Target, probable neutral protease 2 homolog TRV_06370 from Trichophyton verrucosum: SNIVTSSCRGSQLRVLQTALSNSARLSRAAASAAQRNPSKMREYFKTADSRTVQKVASRFLSVARESSSGSTGRTTYYCNDNRGGCHPGVLAYTLPSKNQVFNCPSYYQLPALNNRCHGQDQATTTLHELTHNPAVVTPFCEDLGYGYQRVSALPASKAIQNADTYSLFANGM

Starting nanobody (VHH): QLQLVESGGGLVQAGGSMRLSCAASRNIDDYYVGWHRQAPGKQRELVAKIFDGSTDYADSVKGRFTISRDNTKNTVYLQMNSLKVEDTAVYYCAAKLPGESFLYWGQGTQVTVSS

The site comprised a target strand (Ala92 to Leu95), the loops flanking it, a further loop running from Phe140 to Tyr146, and helical residues including His132 and Lys158. All three of the binder's complementarity-determining regions (CDRs) touched it. Residues were numbered sequentially along each chain, without an antibody numbering scheme. Every structure, and every effect of a substitution on binding, was computed rather than measured. Each round began from the best design so far, called the baseline.

In round 1, changing binder aspartate 29 to isoleucine in CDR1 was predicted to improve binding. Asp29 had no stable partner, and Ile29 only grazed target Ser97, so the contacts did little to explain the gain. Ile29 entered the baseline.

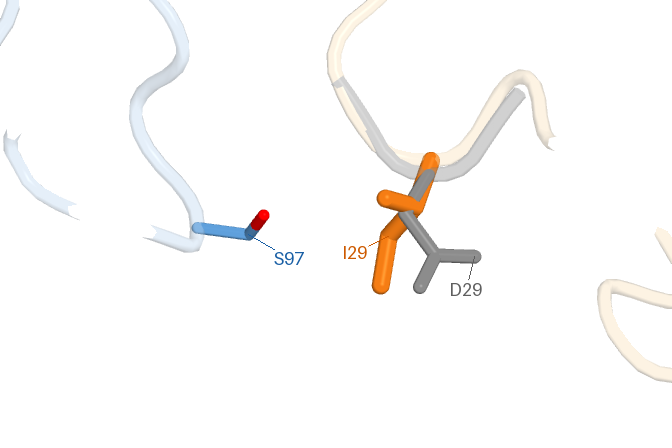
Aspartate 29 to isoleucine beside target Ser97, with the old side chain gray, the new one orange and the target blue. Dashes in these pictures mark polar contacts in a single prediction; the text goes by what most predictions agree on, which may be fewer bonds.

Round 2 changed proline 98 to asparagine in CDR3 and was predicted to impair binding. Pro98 had rested against target Pro96 and His132 and formed a backbone-to-backbone hydrogen bond with Thr94. Asn98 made only glancing contacts, the binder shifted, and the salt bridge from binder Lys49 to target Glu142 was lost. The rigid proline ring probably held the loop in a shape that fitted the strand.

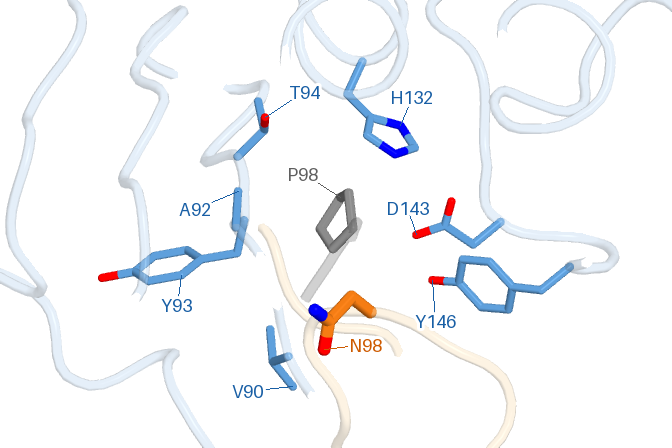
Proline 98 to asparagine, with target residues including Tyr93, Thr94 and His132.

Round 3 combined aspartate 52 to arginine, leucine 97 to lysine, proline 98 to glutamate and phenylalanine 102 to leucine, a set predicted to diminish binding. The three newly charged or charge-reversed positions lost their contacts, respectively with target Phe140, with Tyr93 and Leu95, and with Thr94, Pro96 and His132. The binder docked differently, its residue 102 leaving target His87 for Pro96, His132, Phe140 and Glu142. Charge may have suited the packing positions poorly, although no substitution was isolated.

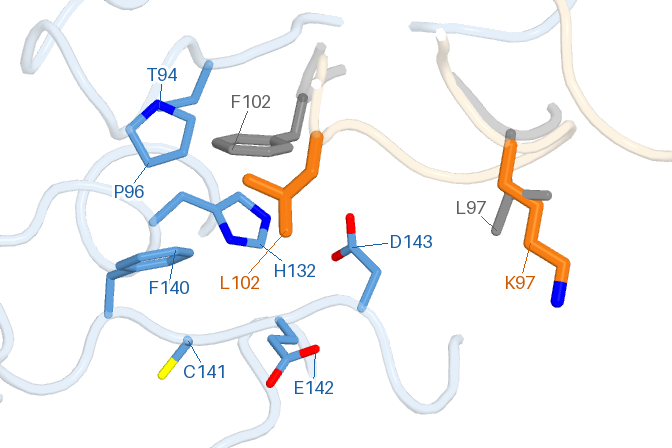
Phenylalanine 102 to leucine and leucine 97 to lysine near target Pro96, His132 and Phe140, with the old binder overlaid on the new pose.

In round 4, leucine 97 to valine, serine 101 to phenylalanine, phenylalanine 102 to threonine and tyrosine 104 to methionine were together predicted to impair binding severely. No reliable arrangement of the complex emerged. These CDR3 substitutions shortened the side chain lying on target Tyr93 and Leu95, added bulk near Val90 and removed both rings touching His87, any of which could have contributed.

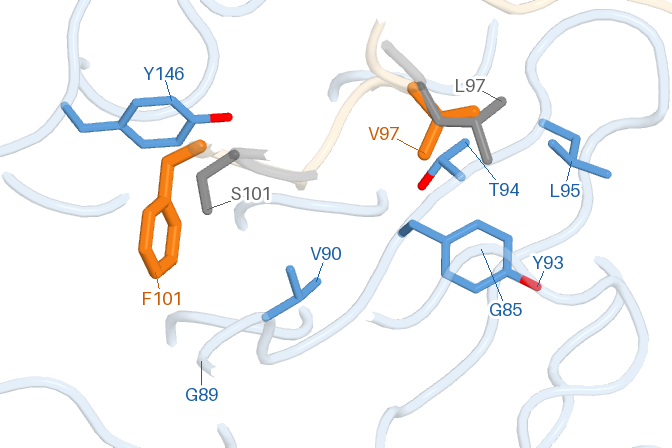
Leucine 97 to valine and serine 101 to phenylalanine, with target Val90, Tyr93 and Leu95.

Round 5 paired serine 101 to threonine with phenylalanine 102 to tyrosine, and predicted binding was essentially unchanged. Ser101 had brushed target Val90, whereas Thr101 lay against Tyr146. Binder Tyr102 preserved the aromatic contact with target His87. The pair was tolerated but not adopted.

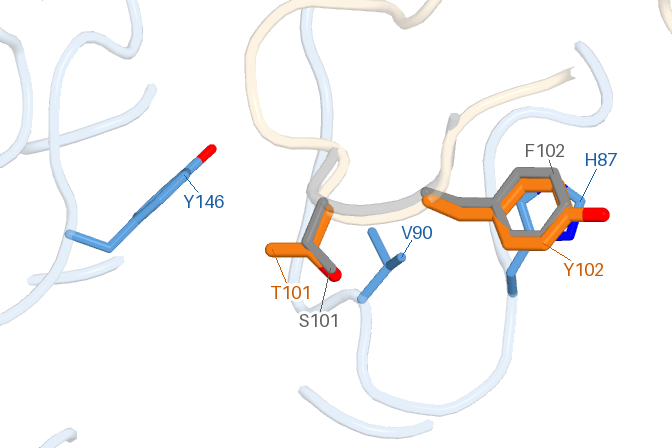
Phenylalanine 102 to tyrosine and serine 101 to threonine, with target His87, Val90 and Tyr146.

Aspartate 52 to tyrosine and phenylalanine 102 to leucine, in round 6, were predicted to diminish binding. In CDR2, Tyr52 still met target Phe140 and added a hydrogen bond to the Ser97 backbone, while binder Leu102 stayed on target His87. However, the salt bridges from binder Lys49 and Asp56 to target Glu142 and Lys158 disappeared, perhaps outweighing the new contacts.

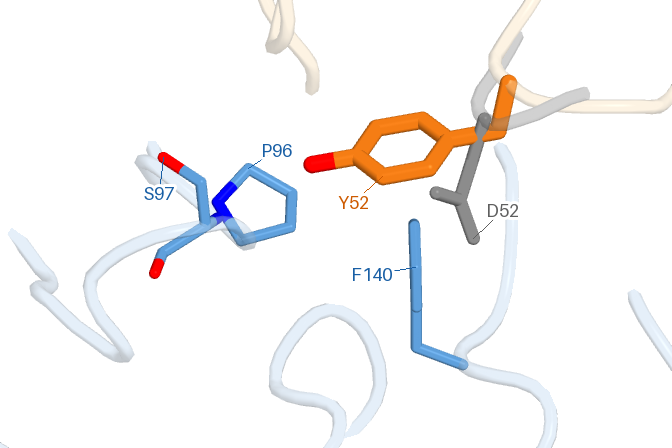
Aspartate 52 to tyrosine, with target Pro96, Ser97 and Phe140.

Round 7 introduced aspartate 52 to arginine and lysine 96 to isoleucine, which were predicted to diminish binding sharply. The binder could not be placed with confidence. Isoleucine could not replace the salt bridge from CDR3 Lys96 to target Asp143, and arginine brought a long, positive side chain to the position facing target Phe140. Their effects could not be separated.

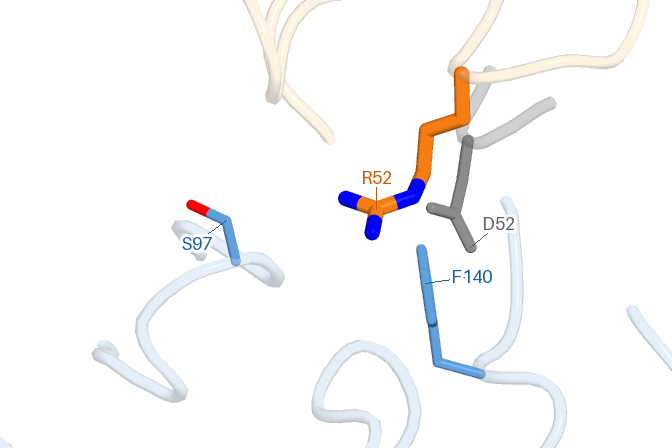
Aspartate 52 to arginine, with target Ser97 and Phe140.

Tested alone in round 8, phenylalanine 102 to threonine was predicted to impair binding. The smaller side chain scarcely reached target His87, and the salt bridges of binder Lys49 and Asp56 were again lost. A ring against His87 may therefore have steadied the wider interface.

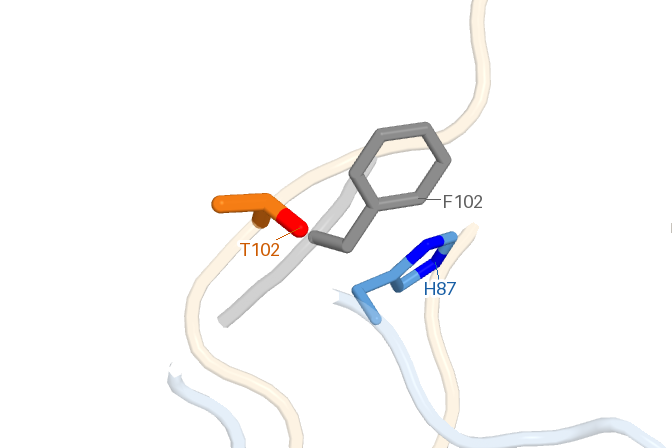
Phenylalanine 102 to threonine beside target His87.

Round 9 brought together aspartate 52 to arginine, lysine 96 to leucine, proline 98 to phenylalanine and phenylalanine 102 to isoleucine, and was predicted to impair binding greatly. Without a dependable model, new contacts could not be assigned. The binder had given up the charge paired with target Asp143, the proline beside Thr94 and a ring on His87, plausibly too many supports at once.

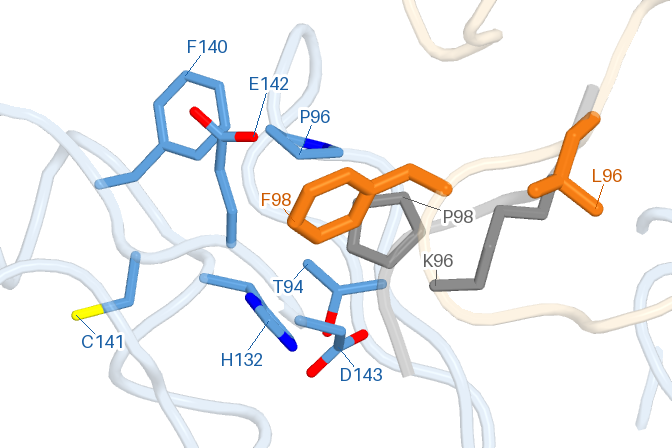
Proline 98 to phenylalanine and lysine 96 to leucine, with target Thr94, Pro96, His132 and Asp143.

In round 10, aspartate 52 to arginine, lysine 96 to leucine, leucine 97 to lysine and proline 98 to phenylalanine were predicted to diminish binding steeply. Placement was again uncertain. Exchanging the neighboring lysine and leucine preserved the net charge of CDR3 but probably mismatched both positions, since the first had faced the target's acidic Asp143 and the second its largely hydrophobic Tyr93 and Leu95.

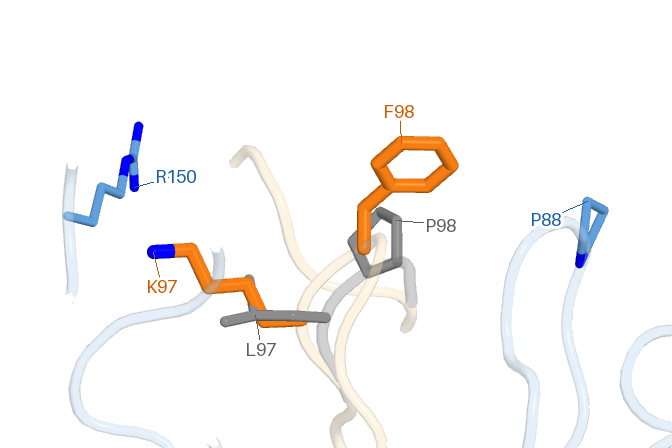
Proline 98 to phenylalanine and leucine 97 to lysine, with target Pro88 and Arg150 and the old binder overlaid on the new pose.

Round 11 changed tyrosine 32 to arginine, aspartate 56 to lysine, lysine 96 to tyrosine and tyrosine 104 to leucine. The combination was predicted to impair binding severely, and it yielded no trustworthy complex. It removed the salt-bridge partners of target Lys158 and Asp143, along with tyrosines that had hydrogen-bonded to the Asp143 backbone and to His87. Binder Lys56 may also have repelled target Lys158.

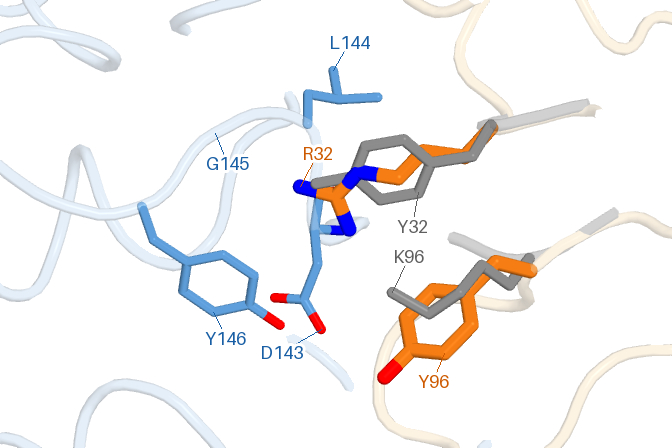
Tyrosine 32 to arginine and lysine 96 to tyrosine near target Asp143 to Tyr146, with the old binder overlaid on the new pose.

In round 12, phenylalanine 51 to isoleucine, aspartate 52 to leucine, serine 101 to threonine and phenylalanine 102 to tyrosine were predicted to boost binding. Ile51 kept the contact with target Phe140, though not with Glu142, and Leu52 extended from Phe140 to Pro96 and Ser97. Binder Thr101 and Tyr102 lay on target Tyr146 and His87, while the hydrogen bond from binder Tyr32 moved from the backbone of target Asp143 to that of Cys141. Because the CDR3 pair had been neutral in round 5, the gain probably depended on the CDR2 pair, whose aliphatic side chains suited the nonpolar rings of target Pro96 and Phe140. All four substitutions joined the baseline.

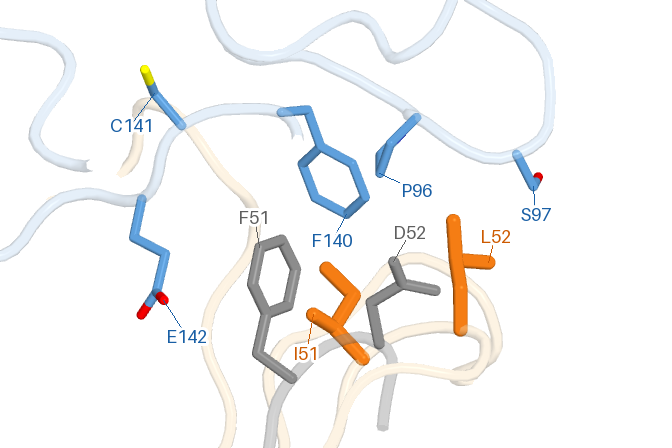
Phenylalanine 51 to isoleucine and aspartate 52 to leucine, with target Pro96, Ser97, Phe140 and Glu142.

Lysine 96 to arginine, in round 13, was predicted to leave binding about the same. Arg96 retained the salt bridge to target Asp143 and added a hydrogen bond to its backbone, but binder Glu100 lost its bond to target Tyr146. Either positive residue appeared adequate, and the baseline kept lysine.

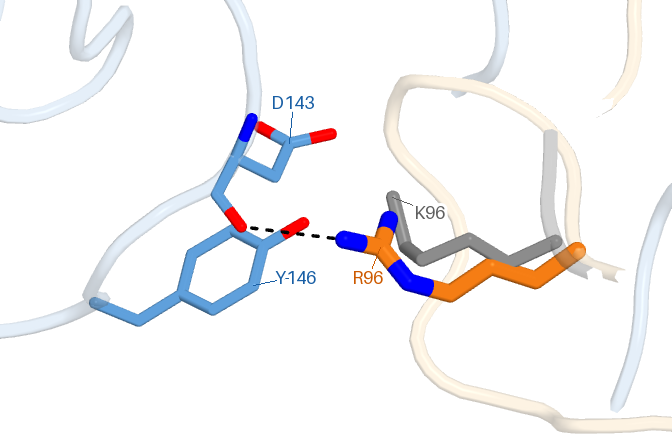
Lysine 96 to arginine, with target Asp143 and Tyr146.

Round 14 coupled glycine 53 to serine with glutamate 100 to serine and was predicted to improve binding. Position 53 in CDR2 had no lasting target contact before or after. Ser100 gave up the glutamate's hydrogen bond to target His87 and its contact with Val90, while its backbone still bonded to Tyr146. These contacts did not explain the gain, and neither substitution could be credited alone. Both were kept.

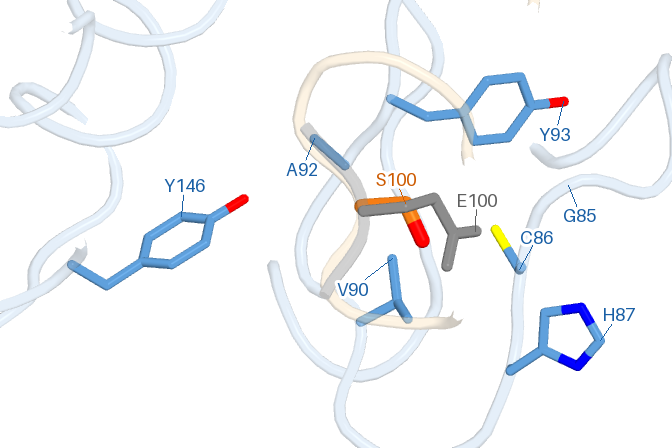
Glutamate 100 to serine, with target residues including His87, Val90 and Tyr146.

The best design overall carried Ile29, Ile51, Leu52, Ser53, Ser100, Thr101 and Tyr102. Together these substitutions were predicted to boost binding greatly over the start, with a confidently modelled interface.

Final nanobody: QLQLVESGGGLVQAGGSMRLSCAASRNIIDYYVGWHRQAPGKQRELVAKIILSSTDYADSVKGRFTISRDNTKNTVYLQMNSLKVEDTAVYYCAAKLPGSTYLYWGQGTQVTVSS

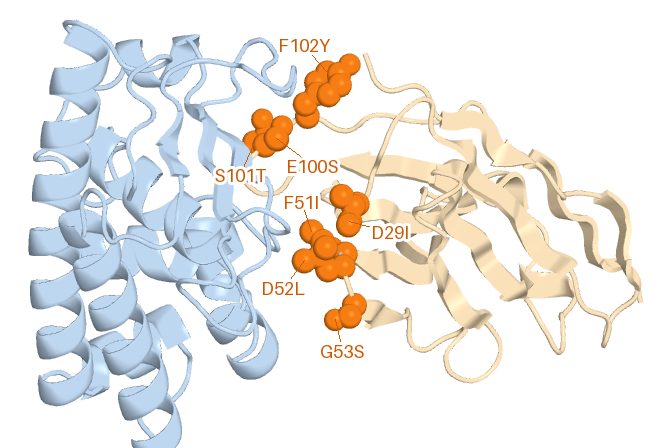
The final complex, with the target pale blue, the binder pale orange and the substituted side chains as orange spheres.

The predictions favored a binder whose CDR3 offered a positive side chain at 96 for target Asp143, leucine at 97 for Tyr93, proline at 98 for Thr94, Pro96 and His132, and aromatic rings at 102 and 104 for His87. Small polar residues at binder positions 100 and 101 fitted beside target Tyr146, and aliphatic residues at 51 and 52 suited the patch around target Phe140. The best design also kept binder Asp30 on target Ser97, binder Tyr32 and Lys49 on target Glu142, and binder Asp56 on target Lys158. Single substitutions argued against asparagine at 98 and threonine at 102. On the less direct evidence of combinations, the predictions also disfavored an uncharged residue at 96, arginine at 52, lysine at 56 or 97, and loss of the tyrosines at 32 and 104.